# Reading a nanobody interface with an HPr phosphocarrier, variant by variant

The target is an HPr family phosphocarrier from Atopobium.

Target sequence: MVSQTVTLSNSHGLHIGPATTFANGLSQFPCTVEVIAQGKRIDAKSALGLMGVGITKGMEIEIICTGDREDEALAHALHLIESFN

Starting nanobody sequence: QVQLVESGGGLVQAGGSLRLSCAASGFTFSTNAFGWYRQAPGKQRELVAAINPGGIADYADFVKGRFTISRGNAKNTVYLQMNSLSVEDTAVYYCATLIFDPRTGYYRTYWGQGTQVTVSS

Here is the predicted structure of the unmutated complex.
Amino acid sequence: MVSQTVTLSNSHGLHIGPATTFANGLSQFPCTVEVIAQGKRIDAKSALGLMGVGITKGMEIEIICTGDREDEALAHALHLIESFN
Amino acid sequence: QVQLVESGGGLVQAGGSLRLSCAASGFTFSTNAFGWYRQAPGKQRELVAAINPGGIADYADFVKGRFTISRGNAKNTVYLQMNSLSVEDTAVYYCATLIFDPRTGYYRTYWGQGTQVTVSS
Repeated sequence: MVSQTVTLSNSHGLHIGPATTFANGLSQFPCTVEVIAQGKRIDAKSALGLMGVGITKGMEIEIICTGDREDEALAHALHLIESFN
Repeated sequence: QVQLVESGGGLVQAGGSLRLSCAASGFTFSTNAFGWYRQAPGKQRELVAAINPGGIADYADFVKGRFTISRGNAKNTVYLQMNSLSVEDTAVYYCATLIFDPRTGYYRTYWGQGTQVTVSS
């Protein structure tokens, strides 16, 4: 299991576009990927879940990857978050 | 027990409109987020619209201006109004919701069985 806390810096949060890109990008990994935001734990491979938790600009989130290729999945998740505006 | 039942699908000509309904039961409707997903043949299921408990909606870019999600809390029903339909909108449409499981601390996604929408040219 690997994890990292990151602050979302994009101006619009995780609306359907970024949420779908994040969920689809992480769905290619066999490991479990979860996000904790505001005490809510959700499947990061679910676009509806990512939107439903209410992630906004400046919010601190924790990304947790568990299983096969977990390090690659975490690196990819961090890359996707940096790519959002 | 949680149930989501979609209806309102069918055959429609390009340029036409359909209104999908999702009747929800077995949980407190007003506190849950809802989404409409679609799955075209040979493609993965994709989120097209979502609505939070407060009634704030969001849409995928490919449906903006054409689709409207809404919720009728008095009827425990979520709607998807689909206007200006094209052949690319042909898919099975699924209603989904998030329900908090206090045993795990985890939100779970629950799905309906889907309703077919077919757009002919």

All structures and binding changes here come from computational prediction, not from measurement.

## Y59H/A96R

The binder's Y59, in CDR2, grazes target I16, and its A96, in CDR3, grazes target L48. Is Y59H/A96R an upgrade?

Result: No, a predicted downgrade. R96 rests against target L48, H59 stays marginal, and binder Y106 loses target E34. A charged arginine may suit leucine poorly, but neither replacement is tested alone.

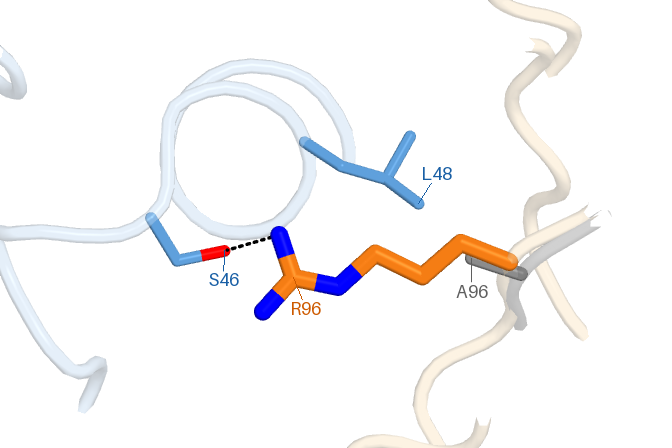
A96R beside target S46 and L48, with the old side chain gray, the new one orange and target residues blue. Each close-up shows one of several predicted models, with close polar atoms joined by dashes; some don't hold up in repeat predictions, and the text doesn't count them.

## A50R/Y106H

Binder A50, in CDR2, sits against target M51, while Y106, in CDR3, lies on target E34 and R41. What is the verdict on A50R/Y106H?

Result: Unfavorable, with weaker predicted binding. R50 touches target L48 and M51, and H106 keeps only R41. Binder Q44 gains target N24 and binder T109 hydrogen-bonds to target S46, but binder D58 loses its hydrogen bond to target I16. The long, charged arginine may disturb this nonpolar patch.

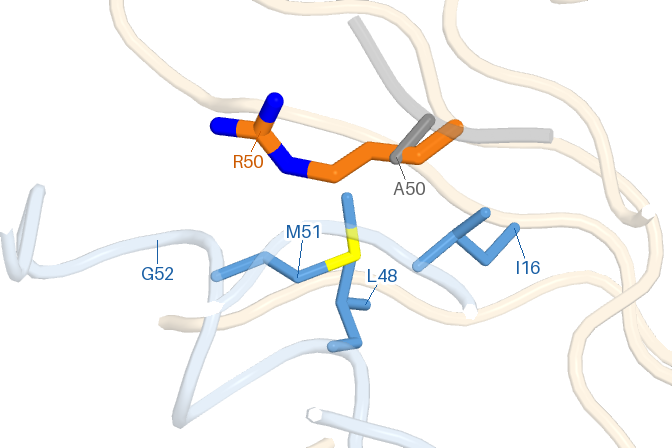
A50R with target I16, L48, M51 and G52.

## G35T/D58L

In CDR1, G35 hardly reaches target L48. In CDR2, D58 hydrogen-bonds to the backbone of target I16 and touches both I16 and M51. What happens to binding with G35T/D58L?

Result: Predicted binding falls sharply. No reliable bound structure emerges, so there are no new contacts to interpret, and either replacement could be responsible.

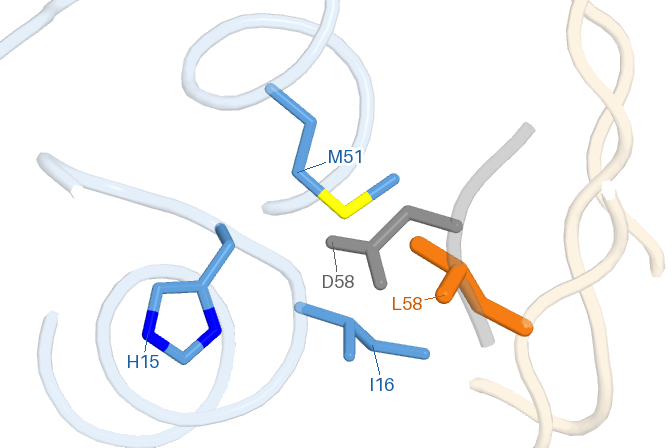
D58L with target H15, I16 and M51.

## Y59F/G105P

Binder Y59 only brushes target I16, and G105, in CDR3, only brushes target R41. Does the Y59F/G105P variant bind more tightly than the best design so far, still the starting nanobody?

Result: No, predicted binding is essentially unchanged. F59 remains peripheral, while P105 forms a main-chain hydrogen bond with target R41. The loop seems to accept rigid proline without a net benefit.

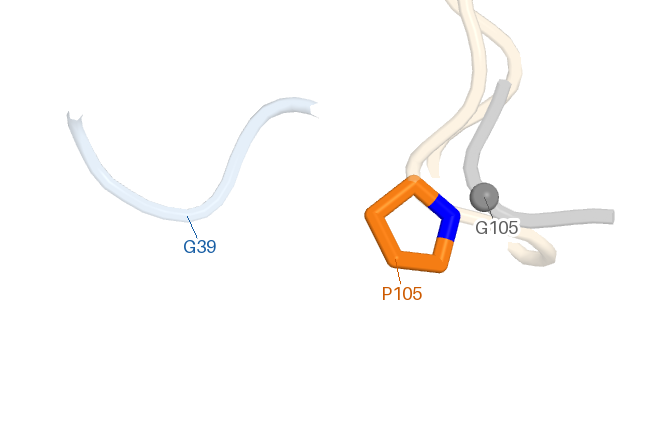
G105P near target G39.

## P53S/Y106F

P53, in CDR2, has no lasting contact with the target, whereas binder Y106 meets target E34 and R41. Is P53S/Y106F an upgrade?

Result: No, more of a sidegrade in the prediction. S53 stays off the interface, and F106 keeps target R41 but loses E34. The tyrosine hydroxyl and the E34 contact both appear dispensable.

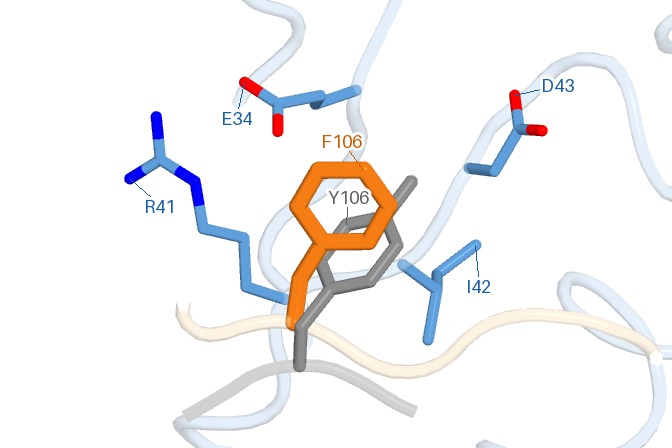
Y106F with target E34, R41, I42 and D43.

## D58H/Y59V

Binder D58 touches target I16 and M51 and hydrogen-bonds to the I16 backbone, while neighboring Y59 just skims I16. What is the verdict on D58H/Y59V?

Result: Unfavorable, as modelled binding weakens. H58 touches both target residues without the hydrogen bond, and V59 stays marginal. Histidine may be too bulky beside the target backbone, though valine could share the blame.

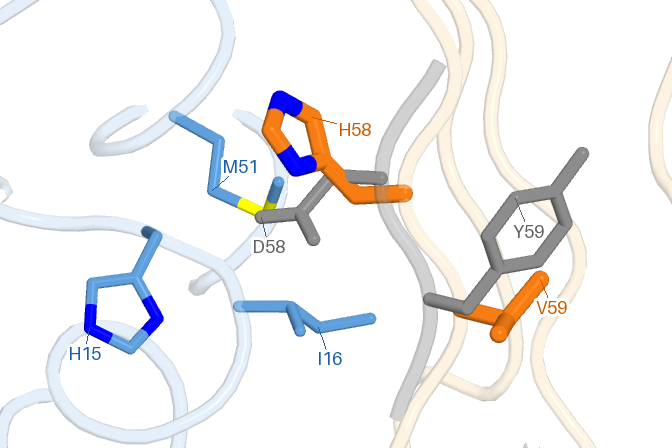
D58H/Y59V with target H15, I16 and M51.

## Y106N

The ring of binder Y106 lies against target E34 and R41. If Y106N swaps it for a small amide, what happens to binding?

Result: Predicted binding stays put. N106 retains only target R41, and binder T109 gains a hydrogen bond to target S46. Position 106 apparently does not need an aromatic ring.

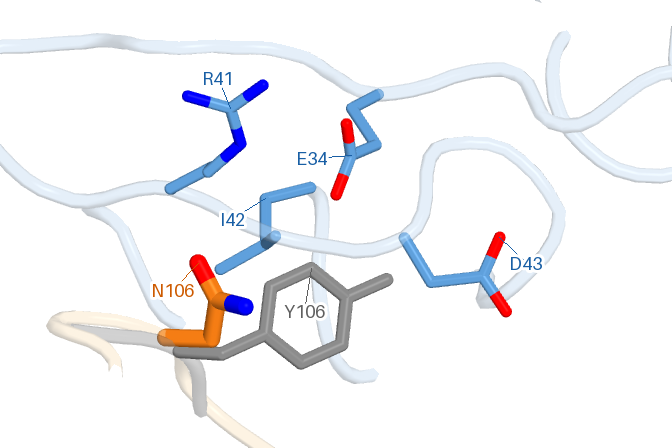
Y106N with target E34, R41, I42 and D43.

## N32S/F34H

In CDR1, N32 makes no consistent target contact and F34 grazes target L48. Does the N32S/F34H variant bind more tightly than the best design so far?

Result: Yes, it is predicted to bind more tightly, and both replacements are carried forward. Neither new residue gains a contact. Binder T109 hydrogen-bonds to target S46 and binder Y106 loses target E34, but the same shifts accompany Y106N without benefit. The contacts leave this gain unexplained.

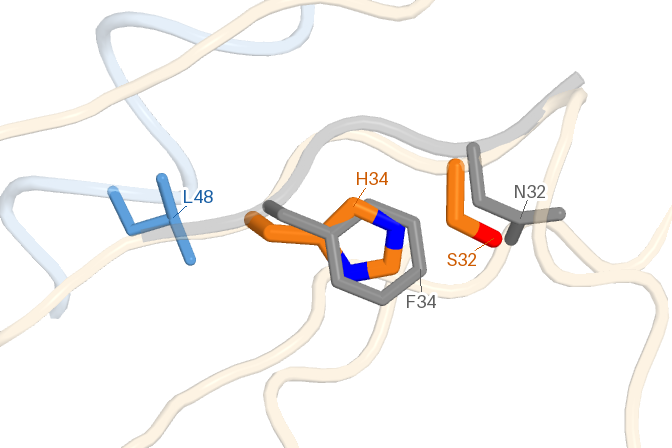
N32S/F34H with target L48.

## A33M

A33, in CDR1, makes only faint contact with target L48 and G52. Is A33M an upgrade?

Result: Yes, a predicted upgrade, and it joins the best design so far. M33 settles against target L48, M51 and G52. A glycine leaves open space on a helix surface, and the long, flexible methionine probably fills it while meeting the nonpolar side chains nearby.

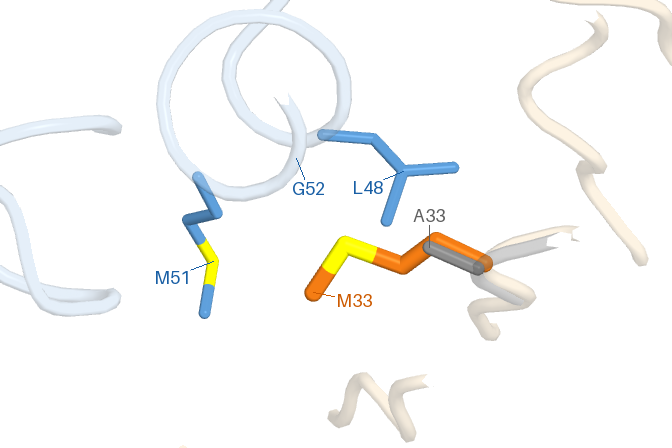
A33M with target L48, M51 and G52.

## G35R

Binder G35 has no side chain and lies just within reach of target L48. What is the verdict on G35R?

Result: Strongly unfavorable, with far weaker predicted binding. The complex cannot be modelled with confidence, as with G35T/D58L. Together, these variants suggest there is little room for a side chain here.

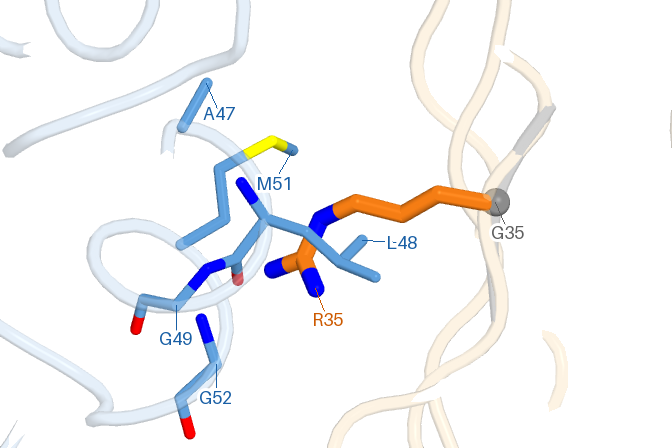
G35R laid onto the earlier design's pose, with target A47, L48, G49, M51 and G52.

## A96W

The small methyl group of binder A96 sits near target L48, with minimal contact. What happens to binding if A96W is introduced?

Result: Computed binding drops steeply. W96 presses on target L48, and the binder gains contacts with target H15 and K40. However, binder M33 loses target L48, binder Y37 loses its hydrogen bond to the L48 backbone, and binder L47 loses target A47. The large ring probably wedges the target helix out of its seat, at a cost the new contacts cannot repay.

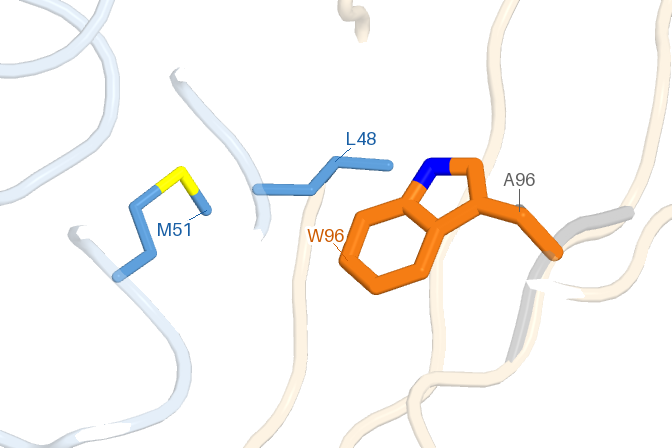
A96W with target L48 and M51, the old binder laid onto the new pose.

## D58I

Binder D58 lies against target I16 and M51 and offers the I16 backbone a hydrogen-bond partner. Does the D58I variant bind more tightly than the best design so far?

Result: No, predicted binding is far weaker. I58 keeps both neighbors but not the bond. Target M51 trades binder A50 for binder L47, and binder Q44 engages target N24. A branched, nonpolar group may fit poorly beside the polar backbone and shift the interface.

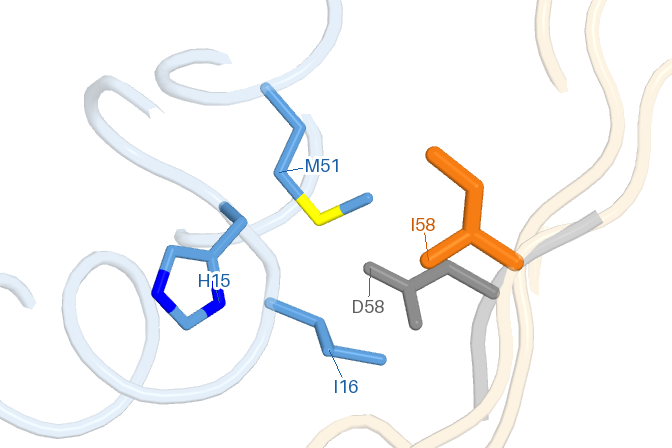
D58I with target H15, I16 and M51.

## T97Y

T97, in CDR3, scarcely meets target L48. Is T97Y an upgrade?

Result: No, a computed downgrade. Y97 is just as peripheral despite its size, and the contacts offer no explanation for the loss.

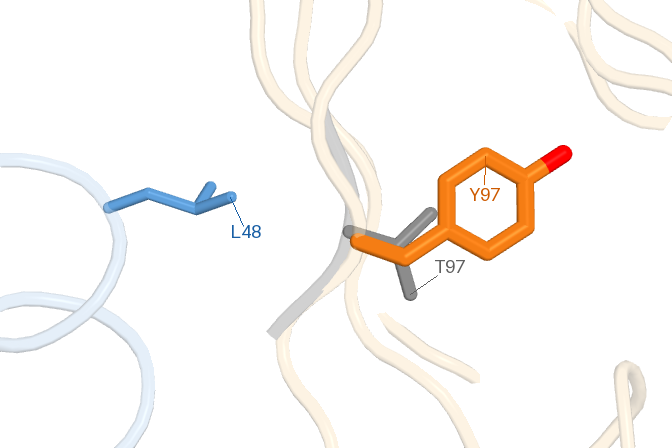
T97Y with target L48.

## D58S

D58S shortens and neutralizes the binder side chain that touches target I16 and M51 and hydrogen-bonds to the I16 backbone. What is the verdict?

Result: Indifferent, with no real change in predicted binding, so D58 stays. S58 touches target I16 but loses M51 and the hydrogen bond, while binder F100 gains target K40. Losing that bond is therefore unlikely to explain D58I by itself. Being small and polar may matter more here.

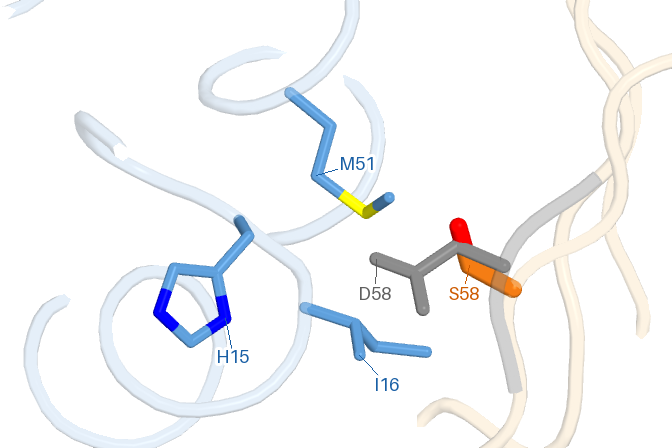
D58S with target H15, I16 and M51.

## Y106W/T109Y

In the best design so far, binder Y106 touches and hydrogen-bonds to target R41, and T109, also in CDR3, hydrogen-bonds to target S46. What happens to binding with Y106W/T109Y?

Result: Predicted binding decreases. W106 lies on target E34 and R41, Y109 lies on target S46, and both hydrogen bonds disappear. Binder F100 gains target K40. Since position 106 tolerates other replacements, bulk at 109 is a plausible cause, though tryptophan is not ruled out.

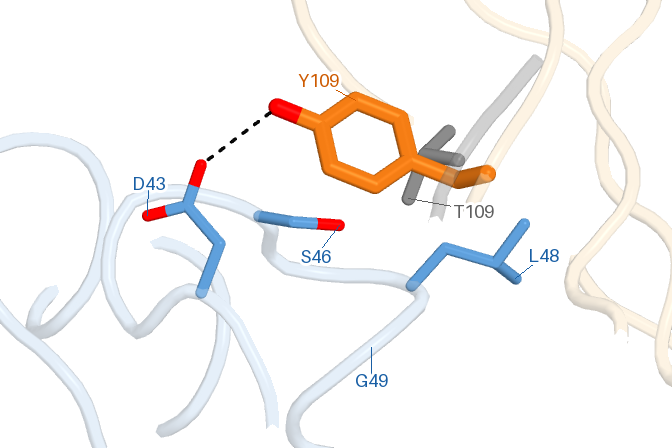
T109Y with target D43, S46, L48 and G49.

## T109V

Binder T109 hydrogen-bonds to target S46, and valine has a similar shape with a methyl in place of the hydroxyl. Does the T109V variant bind more tightly than the best design so far?

Result: Yes, modelled binding is tighter, and V109 is carried forward. It only brushes target S46 and L48. Binder F100 gains target K40, though that also happens in variants that bring no improvement. A compact nonpolar group may suit the edge of the L48 patch better than a hydroxyl, which must give up water to bond there.

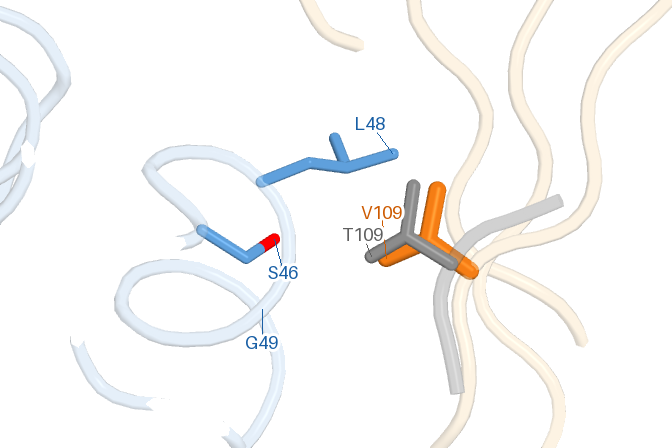
T109V with target S46, L48 and G49.

## D58L

Binder D58 still contacts target I16 and M51, with its hydrogen bond to the I16 backbone intact. Is D58L, on its own, an upgrade?

Result: No, a large predicted downgrade. L58 touches only target I16, without the bond, and binder A50 also loses target M51. As with isoleucine, a larger nonpolar group may shield the backbone from water while offering no partner in return, a penalty serine would avoid.

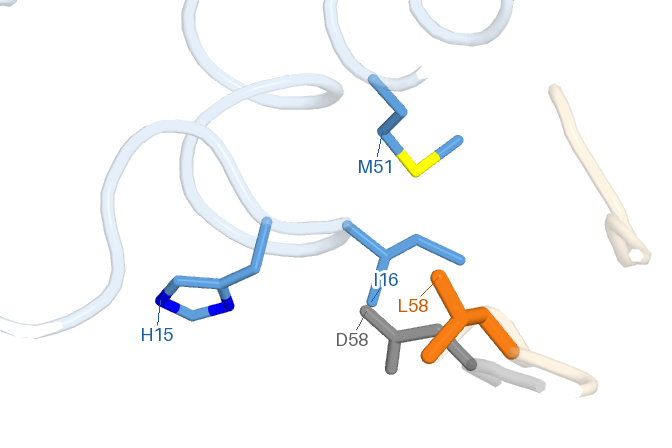
D58L with target H15, I16 and M51.

## M33V

Binder M33 spans target L48, M51 and G52. What is the verdict on M33V?

Result: Unfavorable, with weaker binding expected. V33 keeps target L48 and G52 but misses M51, and L48 trades binder L98 for binder L47. Valine is also nonpolar, so methionine's advantage probably lies in its reach and flexibility.

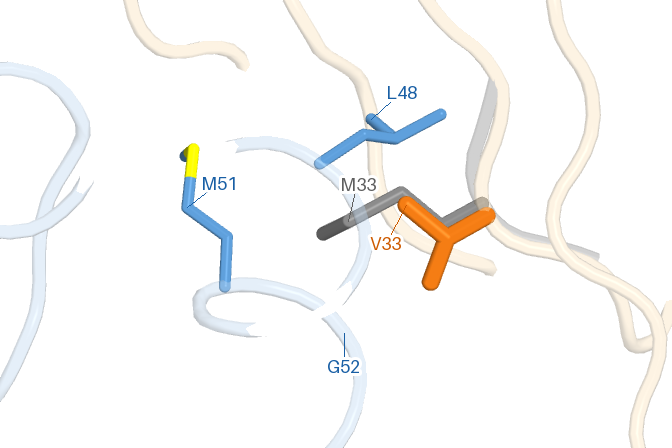
M33V with target L48, M51 and G52.

## Y106H

Binder Y106 now rests on target R41 alone. What happens to binding if Y106H is introduced by itself?

Result: Predicted binding holds steady, and Y106 stays. H106 keeps the contact with target R41. This suggests that A50R drives the loss in A50R/Y106H, although the surrounding sequence differs.

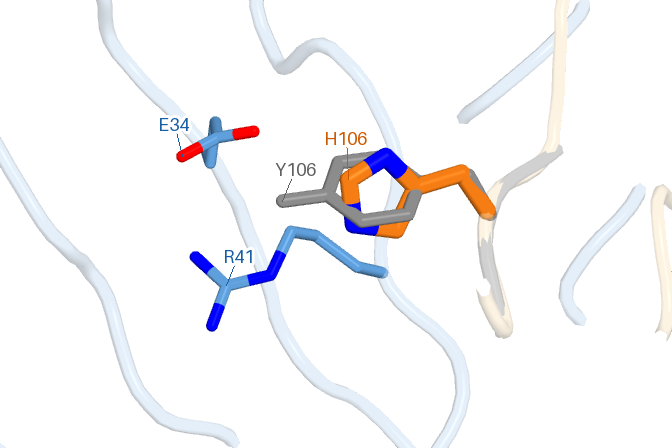
Y106H with target E34 and R41.

## What the target wants from a binder

The overall best design carries N32S/A33M/F34H/T109V. It is predicted to bind far better than the start, and its interface is modelled with confidence.

Final sequence: QVQLVESGGGLVQAGGSLRLSCAASGFTFSTSMHGWYRQAPGKQRELVAAINPGGIADYADFVKGRFTISRGNAKNTVYLQMNSLSVEDTAVYYCATLIFDPRTGYYRVYWGQGTQVTVSS

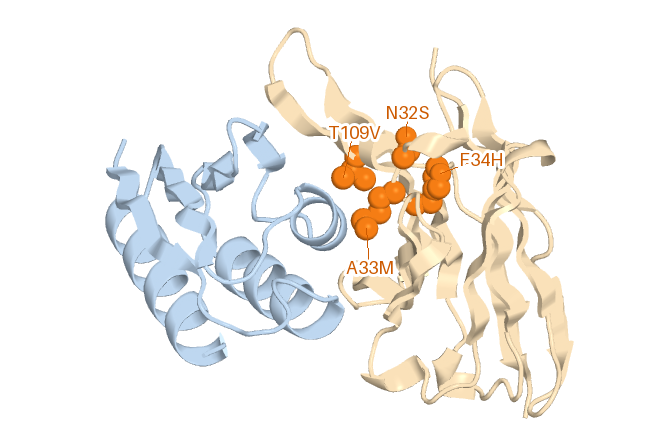
The whole final complex, with the target pale blue, the binder pale orange and side chains that differ from the start as orange spheres.

The predictions favor a closely fitted, mostly nonpolar surface against the target's helices. At binder position 33, long, flexible methionine covers target L48, M51 and G52 and does better than alanine or valine. Around it, binder A50 meets target M51 and binder L98 meets target L48, G49 and G52. The nanobody framework contributes too: Y37 touches target L48 and hydrogen-bonds to its backbone, and L47 covers target I16 and A47.

Along the target's strand, binder G105 and Y107 form main-chain hydrogen bonds with target R41. Y107 also lies on target K40, I42 and V53, and binder F100 on K40. Binder Y37, L47, L98, F100 and Y107 are never varied, so their roles rest on the modelled structure alone.

Elsewhere on the binder, the predictions favor a small polar residue at 58, either aspartate or serine, and compact, nonpolar valine at 109. They also favor S32 and H34 as a pair, for unclear reasons. Position 106 is permissive, accepting phenylalanine, asparagine or histidine.

They argue against leucine or isoleucine at binder position 58, against bulky replacements for G35, A96 or T97, and probably against arginine at 50. Near target L48 and M51, a larger side chain seems to help only where there is space to fill without displacing the contacts already made.